# A nanobody against the helices of a DUF2524 protein

One cysteine, the only one in the chain, sits on a helix of our target with a histidine beside it. That target is a DUF2524 family protein from Companilactobacillus, and the binder was a nanobody. Everything you will learn here about structure and binding was predicted by computer, and none of it was measured.

The target sequence: MIVNEDVLAISRAVDQLSKVSEEIGRTTEQIENVEEEQYLATLQGIDDPTYQYQIDNLRCHRDDLDIDKSKARTDVYEKFEHYYS

The starting nanobody: QVQLVESGGGLVQAGGSLRLSCAASGRTFSIFVMGWFRQAPGKEREIVGAIFWRTGSTYYADSVRGRVTISRDYAQNTVYLQMNSLKPEDTAVYYCAASTTPLSGKISAEEKYDYWGQGTQVTVSS

The predicted pose of the binder on its target:
């Protein structure tokens, strides 16, 4: 069976979309974990601003991933359109 | 994999200033936090400060607060440590460190940093 380059391009685009989506999930879990640590520190009377700095940093990373996801979704769409043209 | 190379160390008189640089190469897109540490002879290595790579938020140890500034250059993947009003007790080997996983817990914990530079000597004469 001869492998179609257009089919391979679709497969790679779908894989990229999946990878970015998984990374968004991992980053969300990391944010939740740091938020829990921040809360526990507050219960112990610890006011450490670096917890919030870490949360903000992770949120910026996730915002970049959301942009990457949008681009990956568009790429999948364009690869399908090319295949059927 | 990230490689870190410090530069800018040397001999300076008390009251003087010095700017250290740390150039990062390799998979630099994975860096979340850059830290500066120092180790004086006979002492344990201690944090000087850190910068959160995406937001630019900074943290400074109390021992250097008000005398140092950490900044970054995104385009060159470089972090800087500007040290002013230097004292003989600032004499140490200064290390650049990077965390490529999001930090949880204390920013000052050495085990949170998975890549380290070779160190650069800073000597402050009285």
């Amino acid at each position: 069976m001869i492998v179609n380059e257009d089919v391979l391009a679709i497969s790679r685009a779908v894989d990229q979309l999946s990878k970015v989506s998984e990374e968004i999930g991992r980053t969300t879990e990391q944010i939740e974990n740091v938020e829990e640590e921040q809360y526990l520190a507050t219960l112990q009377g610890i006011d450490d601003p670096t917890y919030q700095y870490q949360i903000d940093n992770l949120r910026c990373h996730r915002d970049d991933l959301d942009i990457d996801k949008s681009k990956a979704r568009t790429d999948v769409y364009e690869k399908f359109e090319h295949y059927y043209s | 994999q990230v490689q870190l190379v410090e530069s800018g160390g040397g001999l300076v008189q008390a009251g003087g200033s010095l700017r250290l640089s740390c150039a990062a190469s390799g998979r630099t897109f994975s860096i979340f936090v850059m830290g500066w540490f120092r180790q004086a002879p006979g002492k344990e290595r201690e944090i000087v400060g850190a910068i959160f790579w995406r937001t630019g938020s900074t943290y400074y140890a109390d021992s250097v607060r008000g005398r140092v500034t950490i900044s970054r250059d995104y385009a060159q993947n470089t972090v800087y440590l500007q040290m002013n009003s230097l004292k003989p007790e600032d004499t140490a080997v200064y290390y650049c460190a990077a965390s490529t996983t999001p930090l949880s817990g204390k920013i000052s914990a050495e085990e949170k940093y998975d890549y380290w530079g070779q160190g650069t000597q800073v000597t402050v004469s009285s």

Residues are numbered straight along each chain, without an antibody numbering scheme. A script chose the mutations and made each candidate from the best design so far, which I will call the template. The first template, our starting nanobody, had no reliable placement on the target.

## The CDR2 and CDR3 loops

We began with F52V, in the binder's CDR2 loop, where Phe52 had no contacts we could trust. The candidate came out behind in the prediction. It could not be placed reliably either, so contacts offered no explanation.

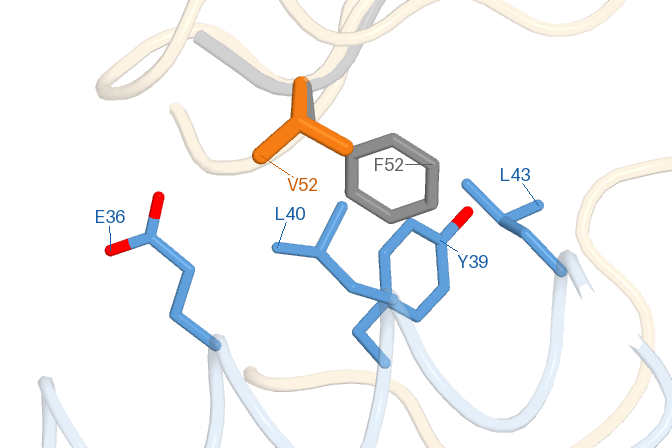
F52V, with the old binder laid onto the new pose, shows the old side chain in gray, the new one in orange, and target Glu36, Tyr39, Leu40 and Leu43 in blue. Dashes in these pictures mark polar contacts in a single prediction; the text goes by what most predictions agree on, which may be fewer bonds.

S57D put a negative charge in place of the binder's Ser57, whose partners were also unknown. The ranking stayed about level, the pose remained uncertain, and the template was kept.

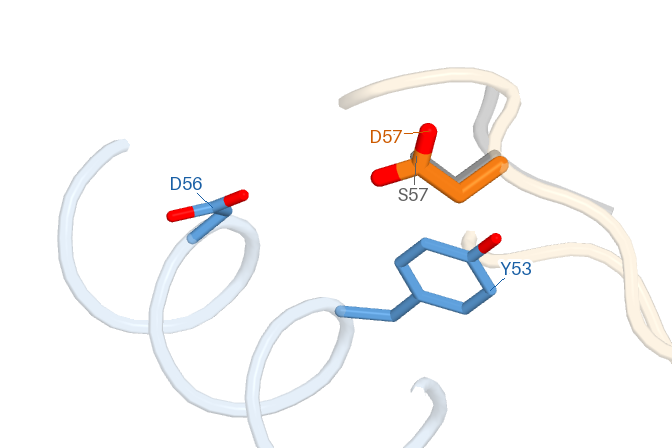
S57D is shown with target Tyr53 and Asp56.

R54E reversed the charge of the binder's Arg54, again with no known contacts. This candidate was expected to be a weaker binder. Without a dependable pose, I cannot tell you why.

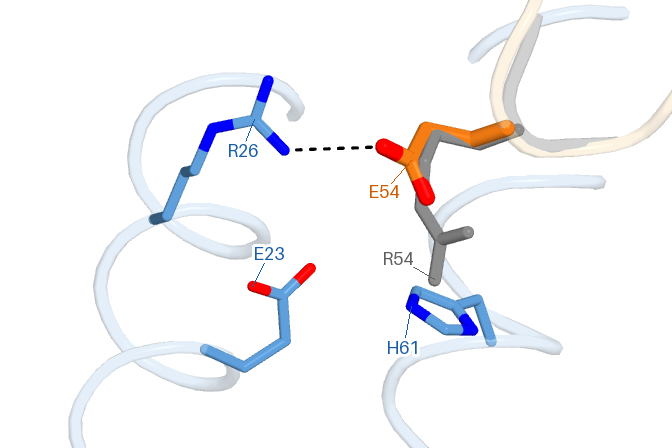
R54E is shown with target Glu23, Arg26 and His61, the old binder laid onto the new pose.

Over in CDR3, G105W exchanged a flexible glycine with no established partner for the bulkiest side chain available. It ranked lower, and once more there was no trustworthy interface to interpret.

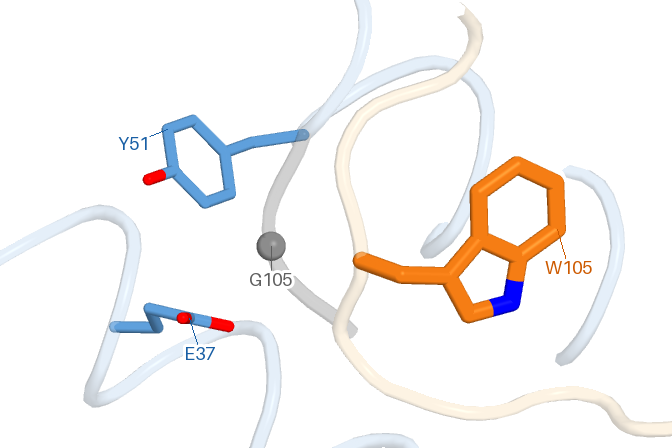
G105W appears with target Glu37 and Tyr51.

Next came two mutations together, R54Y in CDR2 and E111S in CDR3, each removing a charged residue whose contacts were undefined. The candidate came out far ahead in the prediction and became the template.

Now we had a pose to read. The binder's Tyr54 lay against target Asn57, Cys60 and His61, with a backbone hydrogen bond to Asn57 and a hydrogen bond to His61. Tyrosine's flat ring and polar tip plausibly suited that partly polar surface. The binder's Ser111 made no lasting contact, but because the mutations arrived together, neither could take sole credit.

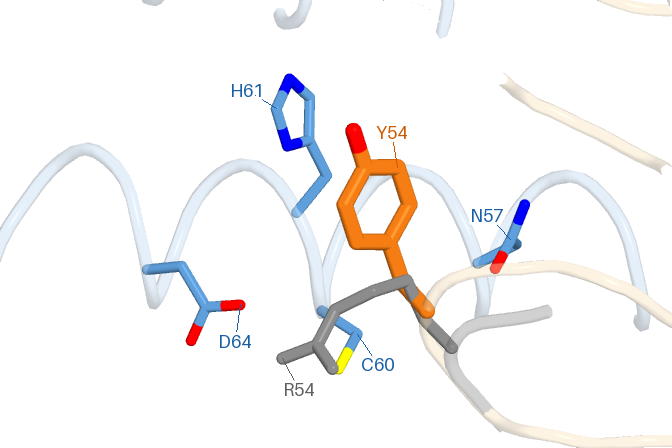
R54Y is shown with target Asn57, Cys60, His61 and Asp64.

## Along the target helix from Thr50 to Asp64

Y54I and I107T altered both that tyrosine, with its contacts to target Asn57, Cys60 and His61, and the binder's Ile107, which rested on target Thr50. The pair ranked far lower, and the nanobody could no longer be placed with confidence. Losing the ring, losing hydrophobic surface in CDR3, or both could have been responsible.

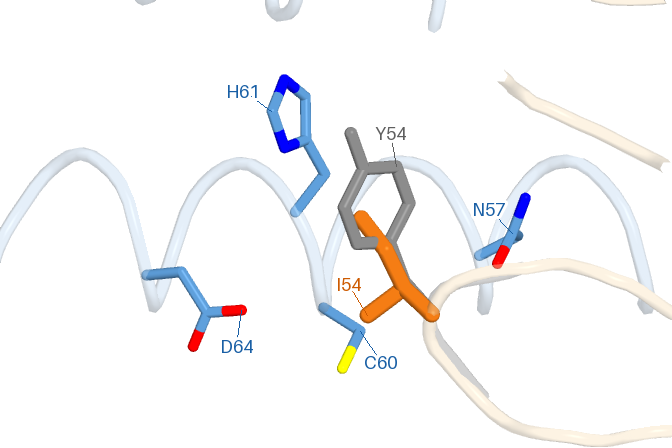
Y54I is laid onto the earlier pose beside target Asn57, Cys60, His61 and Asp64.

Another pair was W53V with Y54R. The binder's Trp53 only grazed target Asn57, while its Tyr54 had the contacts we just saw. In the prediction this candidate came out behind, though it held a pose.

The binder's Val53 still brushed Asn57, and its Arg54 reproduced the tyrosine's contacts while adding a salt bridge to target Asp64. Elsewhere, the binder's Phe32 moved from target Gln54 and Asn57 to His61, its Pro102 left target Val34, and its Ser57 and Tyr59 settled against target Tyr53 and Thr50, respectively. Perhaps that rearrangement cost more than the salt bridge returned. Notice, too, that a pose was possible without the tyrosine.

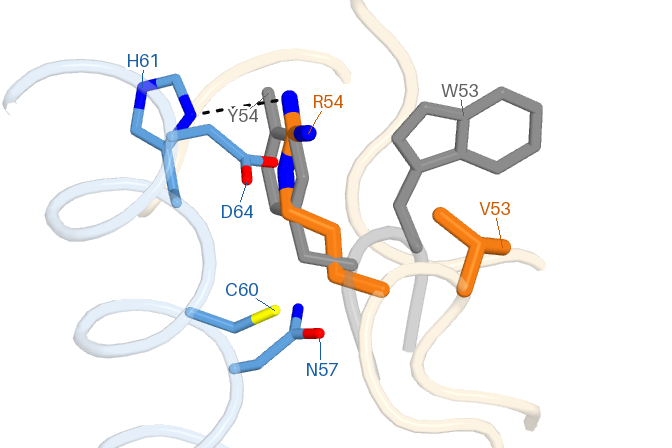
Y54R and W53V appear with target Asn57, Cys60, His61 and Asp64.

W53T was then combined with L103Y, replacing the same lightly touching tryptophan and a CDR3 leucine that made a backbone hydrogen bond to target Gln54. A much weaker binder was expected, and no dependable pose emerged. Either original side chain might have helped shape its loop, but their effects could not be separated.

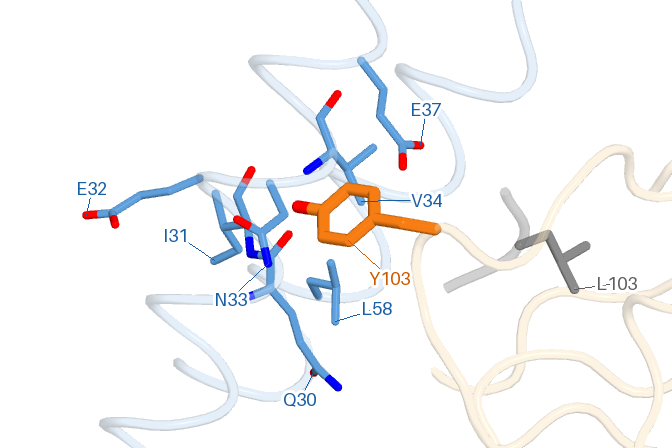
L103Y is laid onto the earlier pose near target residues including Gln30, Val34, Glu37 and Leu58.

## Around the target's Gln54 and Asn57

F32L took us to CDR1. There the binder's Phe32 pressed against target Gln54, Asn57 and Leu58 and made a backbone hydrogen bond to Asn57. The candidate ranked higher, and the mutation was carried forward.

Leu32 kept that hydrogen bond but packed only against target Leu58. Meanwhile, the binder's Trp53 gained a backbone hydrogen bond to target Asn57, its Pro102 shifted from target Leu58 to Gln54, and its Leu103 lost the bond to Gln54. My inference is that a smaller hydrophobic side chain let the neighbouring loops settle more comfortably around the asparagine.

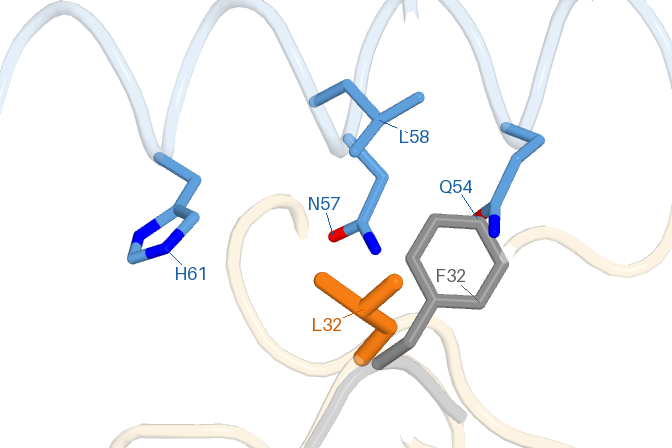
F32L is shown with target Gln54, Asn57, Leu58 and His61.

In this template the binder's Leu103 hardly reached target Gln54, and L103M replaced it with an unbranched side chain of similar size. The prediction put the candidate far behind, with no reliable placement. So faint a contact did not explain the drop, although leucine may have been supporting the shape of CDR3.

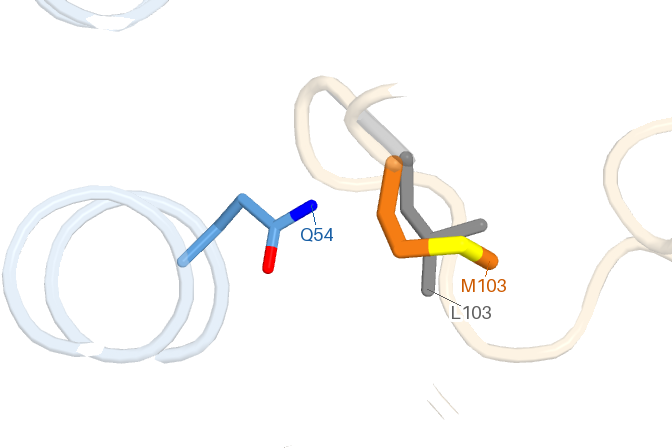
L103M is laid onto the earlier pose next to target Gln54.

F52H and W53Y changed adjacent rings in CDR2. The binder's Phe52 lay across target Tyr53, Gln54 and Asn57, and its Trp53 had the backbone bond to Asn57. Together the mutations ranked far lower, and the pose became uncertain. Simply having rings here was apparently not enough. Their size or hydrophobicity may have mattered, though the pair did not tell us at which position.

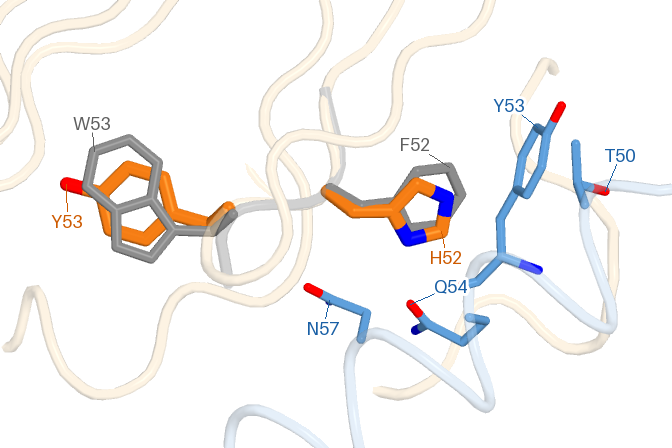
F52H and W53Y are laid onto the earlier pose with target Thr50, Tyr53, Gln54 and Asn57.

Y59D replaced the binder's Tyr59, which only skimmed target Thr50. The result was expected to be a far weaker binder, and it had no convincing pose. That light contact could not account for it. Possibly the ring supported the nanobody's own surface, or an added negative charge was unwelcome near this acidic target.

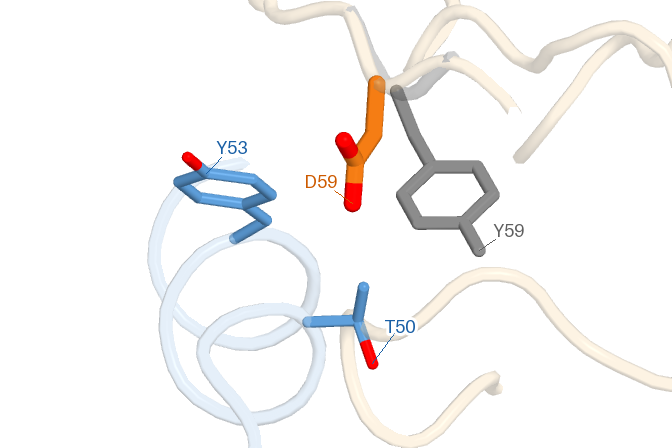
Y59D is laid onto the earlier pose beside target Thr50 and Tyr53.

T55A trimmed the binder's Thr55, which sat against target Asp56 and Asn57 and made a backbone hydrogen bond to the latter. This candidate came out ahead in the prediction and took over as the template.

Ala55 preserved all of those contacts. In addition, the binder's Ser57 came to rest on target Tyr53, and its Leu103 recovered the backbone bond to target Gln54. Threonine's hydroxyl and extra bulk seemed dispensable, and removing them may have let the loop sit closer to the helix.

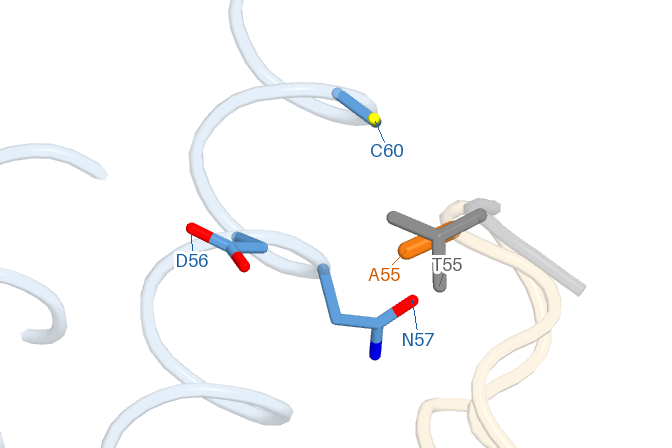
T55A appears with target Asp56, Asn57 and Cys60.

With Y54L we returned to the binder's Tyr54, which still covered target Asn57, Cys60 and His61 and had its backbone bond to Asn57. The candidate ranked far lower and lost its defined pose. This time the change stood alone. Tyrosine and arginine had both supported a pose, unlike the variants with leucine or isoleucine, which suggested that this patch preferred a long reach and a flat, partly polar group.

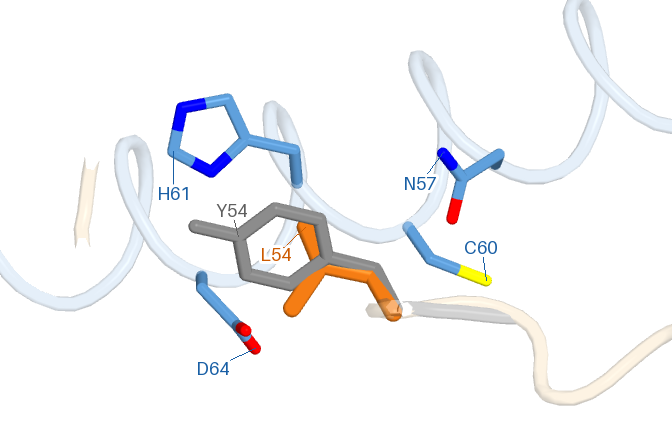
Y54L is laid onto the earlier pose with target Asn57, Cys60, His61 and Asp64.

## The target's Thr50 region and neighbouring helix

T101Q lengthened the binder's Thr101, a CDR3 residue in marginal contact with target Gln54. The prediction was essentially a tie, so the template stayed. Glutamine made the same glancing contact, which suggested that neither side chain contributed much to the interface.

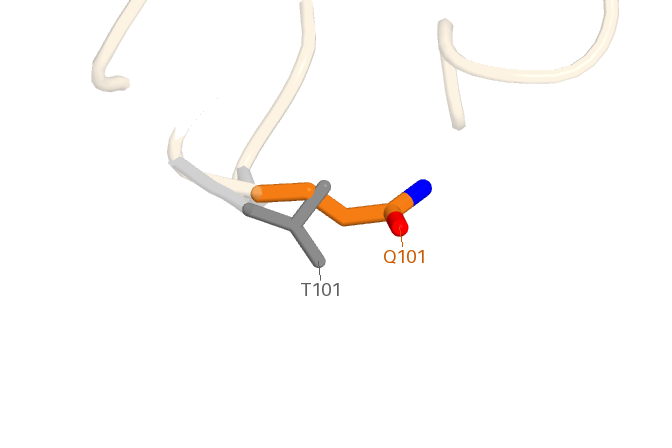
T101Q is shown with no target residue close enough to be drawn.

F52Q put a polar amide in place of the binder's Phe52, whose ring by now spanned target Thr50, Tyr53, Gln54 and Asn57. It came out far behind in the prediction.

Gln52 formed hydrogen bonds to target Gln54 and Asn57 but packed against Asn57 alone. The binder also lost the backbone bonds at its Trp53 and Leu103 and the contact between its Ser57 and target Tyr53, while its Phe29 picked up target Glu23. The new hydrogen bonds probably could not replace a broad ring, since polar groups must give up bonds to water to form them.

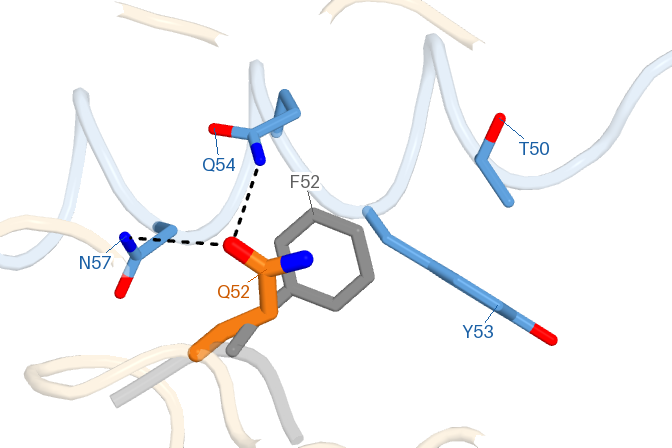
F52Q is shown with target Thr50, Tyr53, Gln54 and Asn57.

S104F enlarged the binder's Ser104, which leaned on target Tyr51. The candidate ranked about the same as the template and was not adopted. Phe104 kept that contact and also reached target Val34 and Glu37. Any benefit from the extra packing may have been offset by placing a greasy ring beside a charge.

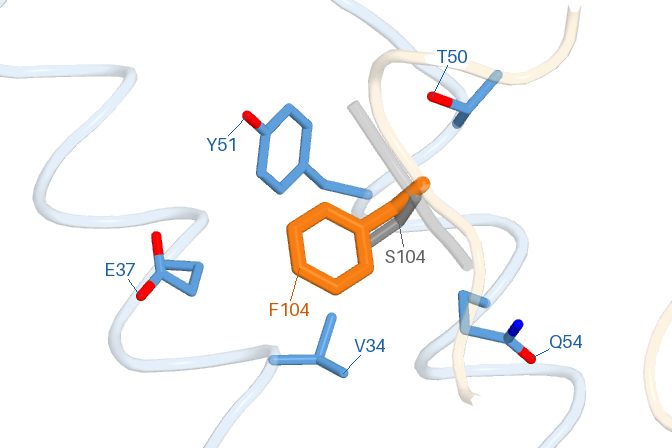
S104F appears with target Val34, Glu37, Thr50, Tyr51 and Gln54.

F52N substituted a shorter amide for the binder ring that covered target Thr50, Tyr53, Gln54 and Asn57. This candidate was expected to be a much weaker binder. Asn52 hydrogen-bonded to target Gln54 and packed only against Asn57, while the binder's Ser57 left target Tyr53 and its Leu103 lost the backbone bond. As with glutamine, the likely problem was too little nonpolar surface across the helix.

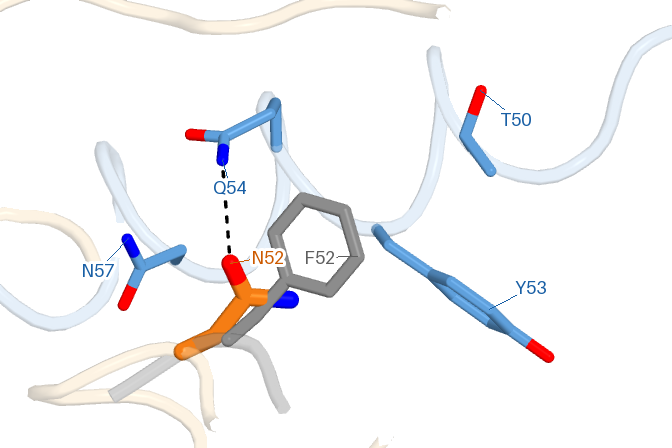
F52N is shown with target Thr50, Tyr53, Gln54 and Asn57.

P102L changed the binder's Pro102, which nestled among target Gln30, Val34 and Gln54. The candidate ranked lower. Leu102 held on to the first two but no longer packed against Gln54, so proline's compact, rigid ring may have been better at positioning CDR3 between the helices.

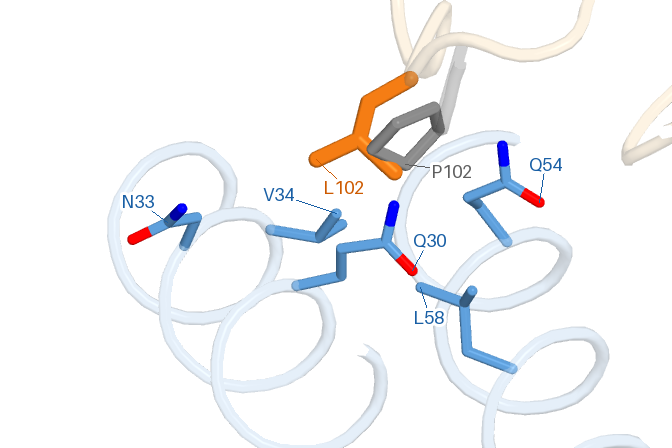
P102L appears with target Gln30, Asn33, Val34, Gln54 and Leu58.

## The interface as a whole

The best design was the template established by T55A, carrying F32L, R54Y, T55A and E111S. It ranked far higher than the starting nanobody, and its interface was predicted with confidence.

The final sequence: QVQLVESGGGLVQAGGSLRLSCAASGRTFSILVMGWFRQAPGKEREIVGAIFWYAGSTYYADSVRGRVTISRDYAQNTVYLQMNSLKPEDTAVYYCAASTTPLSGKISAESKYDYWGQGTQVTVSS

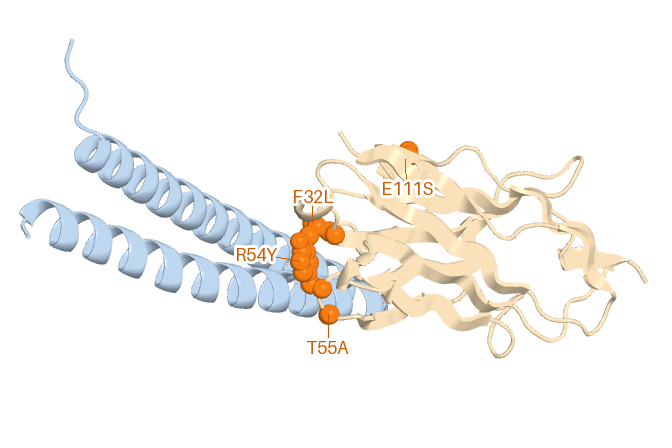
The final complex shows the target in pale blue, the binder in pale orange, and the side chains that differ from the start as orange spheres.

So what did this target want? The predictions favored a binder gathered around target Asn57, with backbone hydrogen bonds at the binder's Leu32, Trp53, Tyr54 and Ala55. Among the binder's side chains, they favored a broad hydrophobic ring at 52, a tyrosine at 54 reaching target Cys60 and His61, a moderately sized hydrophobic residue at 32, and a small one at 55.

In CDR3, they favored proline at 102 to bridge the helices and leucine at 103, with its backbone bond to target Gln54. The binder's Gly105 and Ile107 met target Thr50, and its Ser104 met target Tyr51. Larger residues at binder positions 101 and 104 were tolerated without gain.

The predictions argued against amides at binder position 52, branched aliphatic residues at 54, and aspartate in place of Tyr59. They also cautioned against assuming that a lightly touching residue was free to change, or that an extra hydrogen bond or salt bridge would make up for disturbed packing.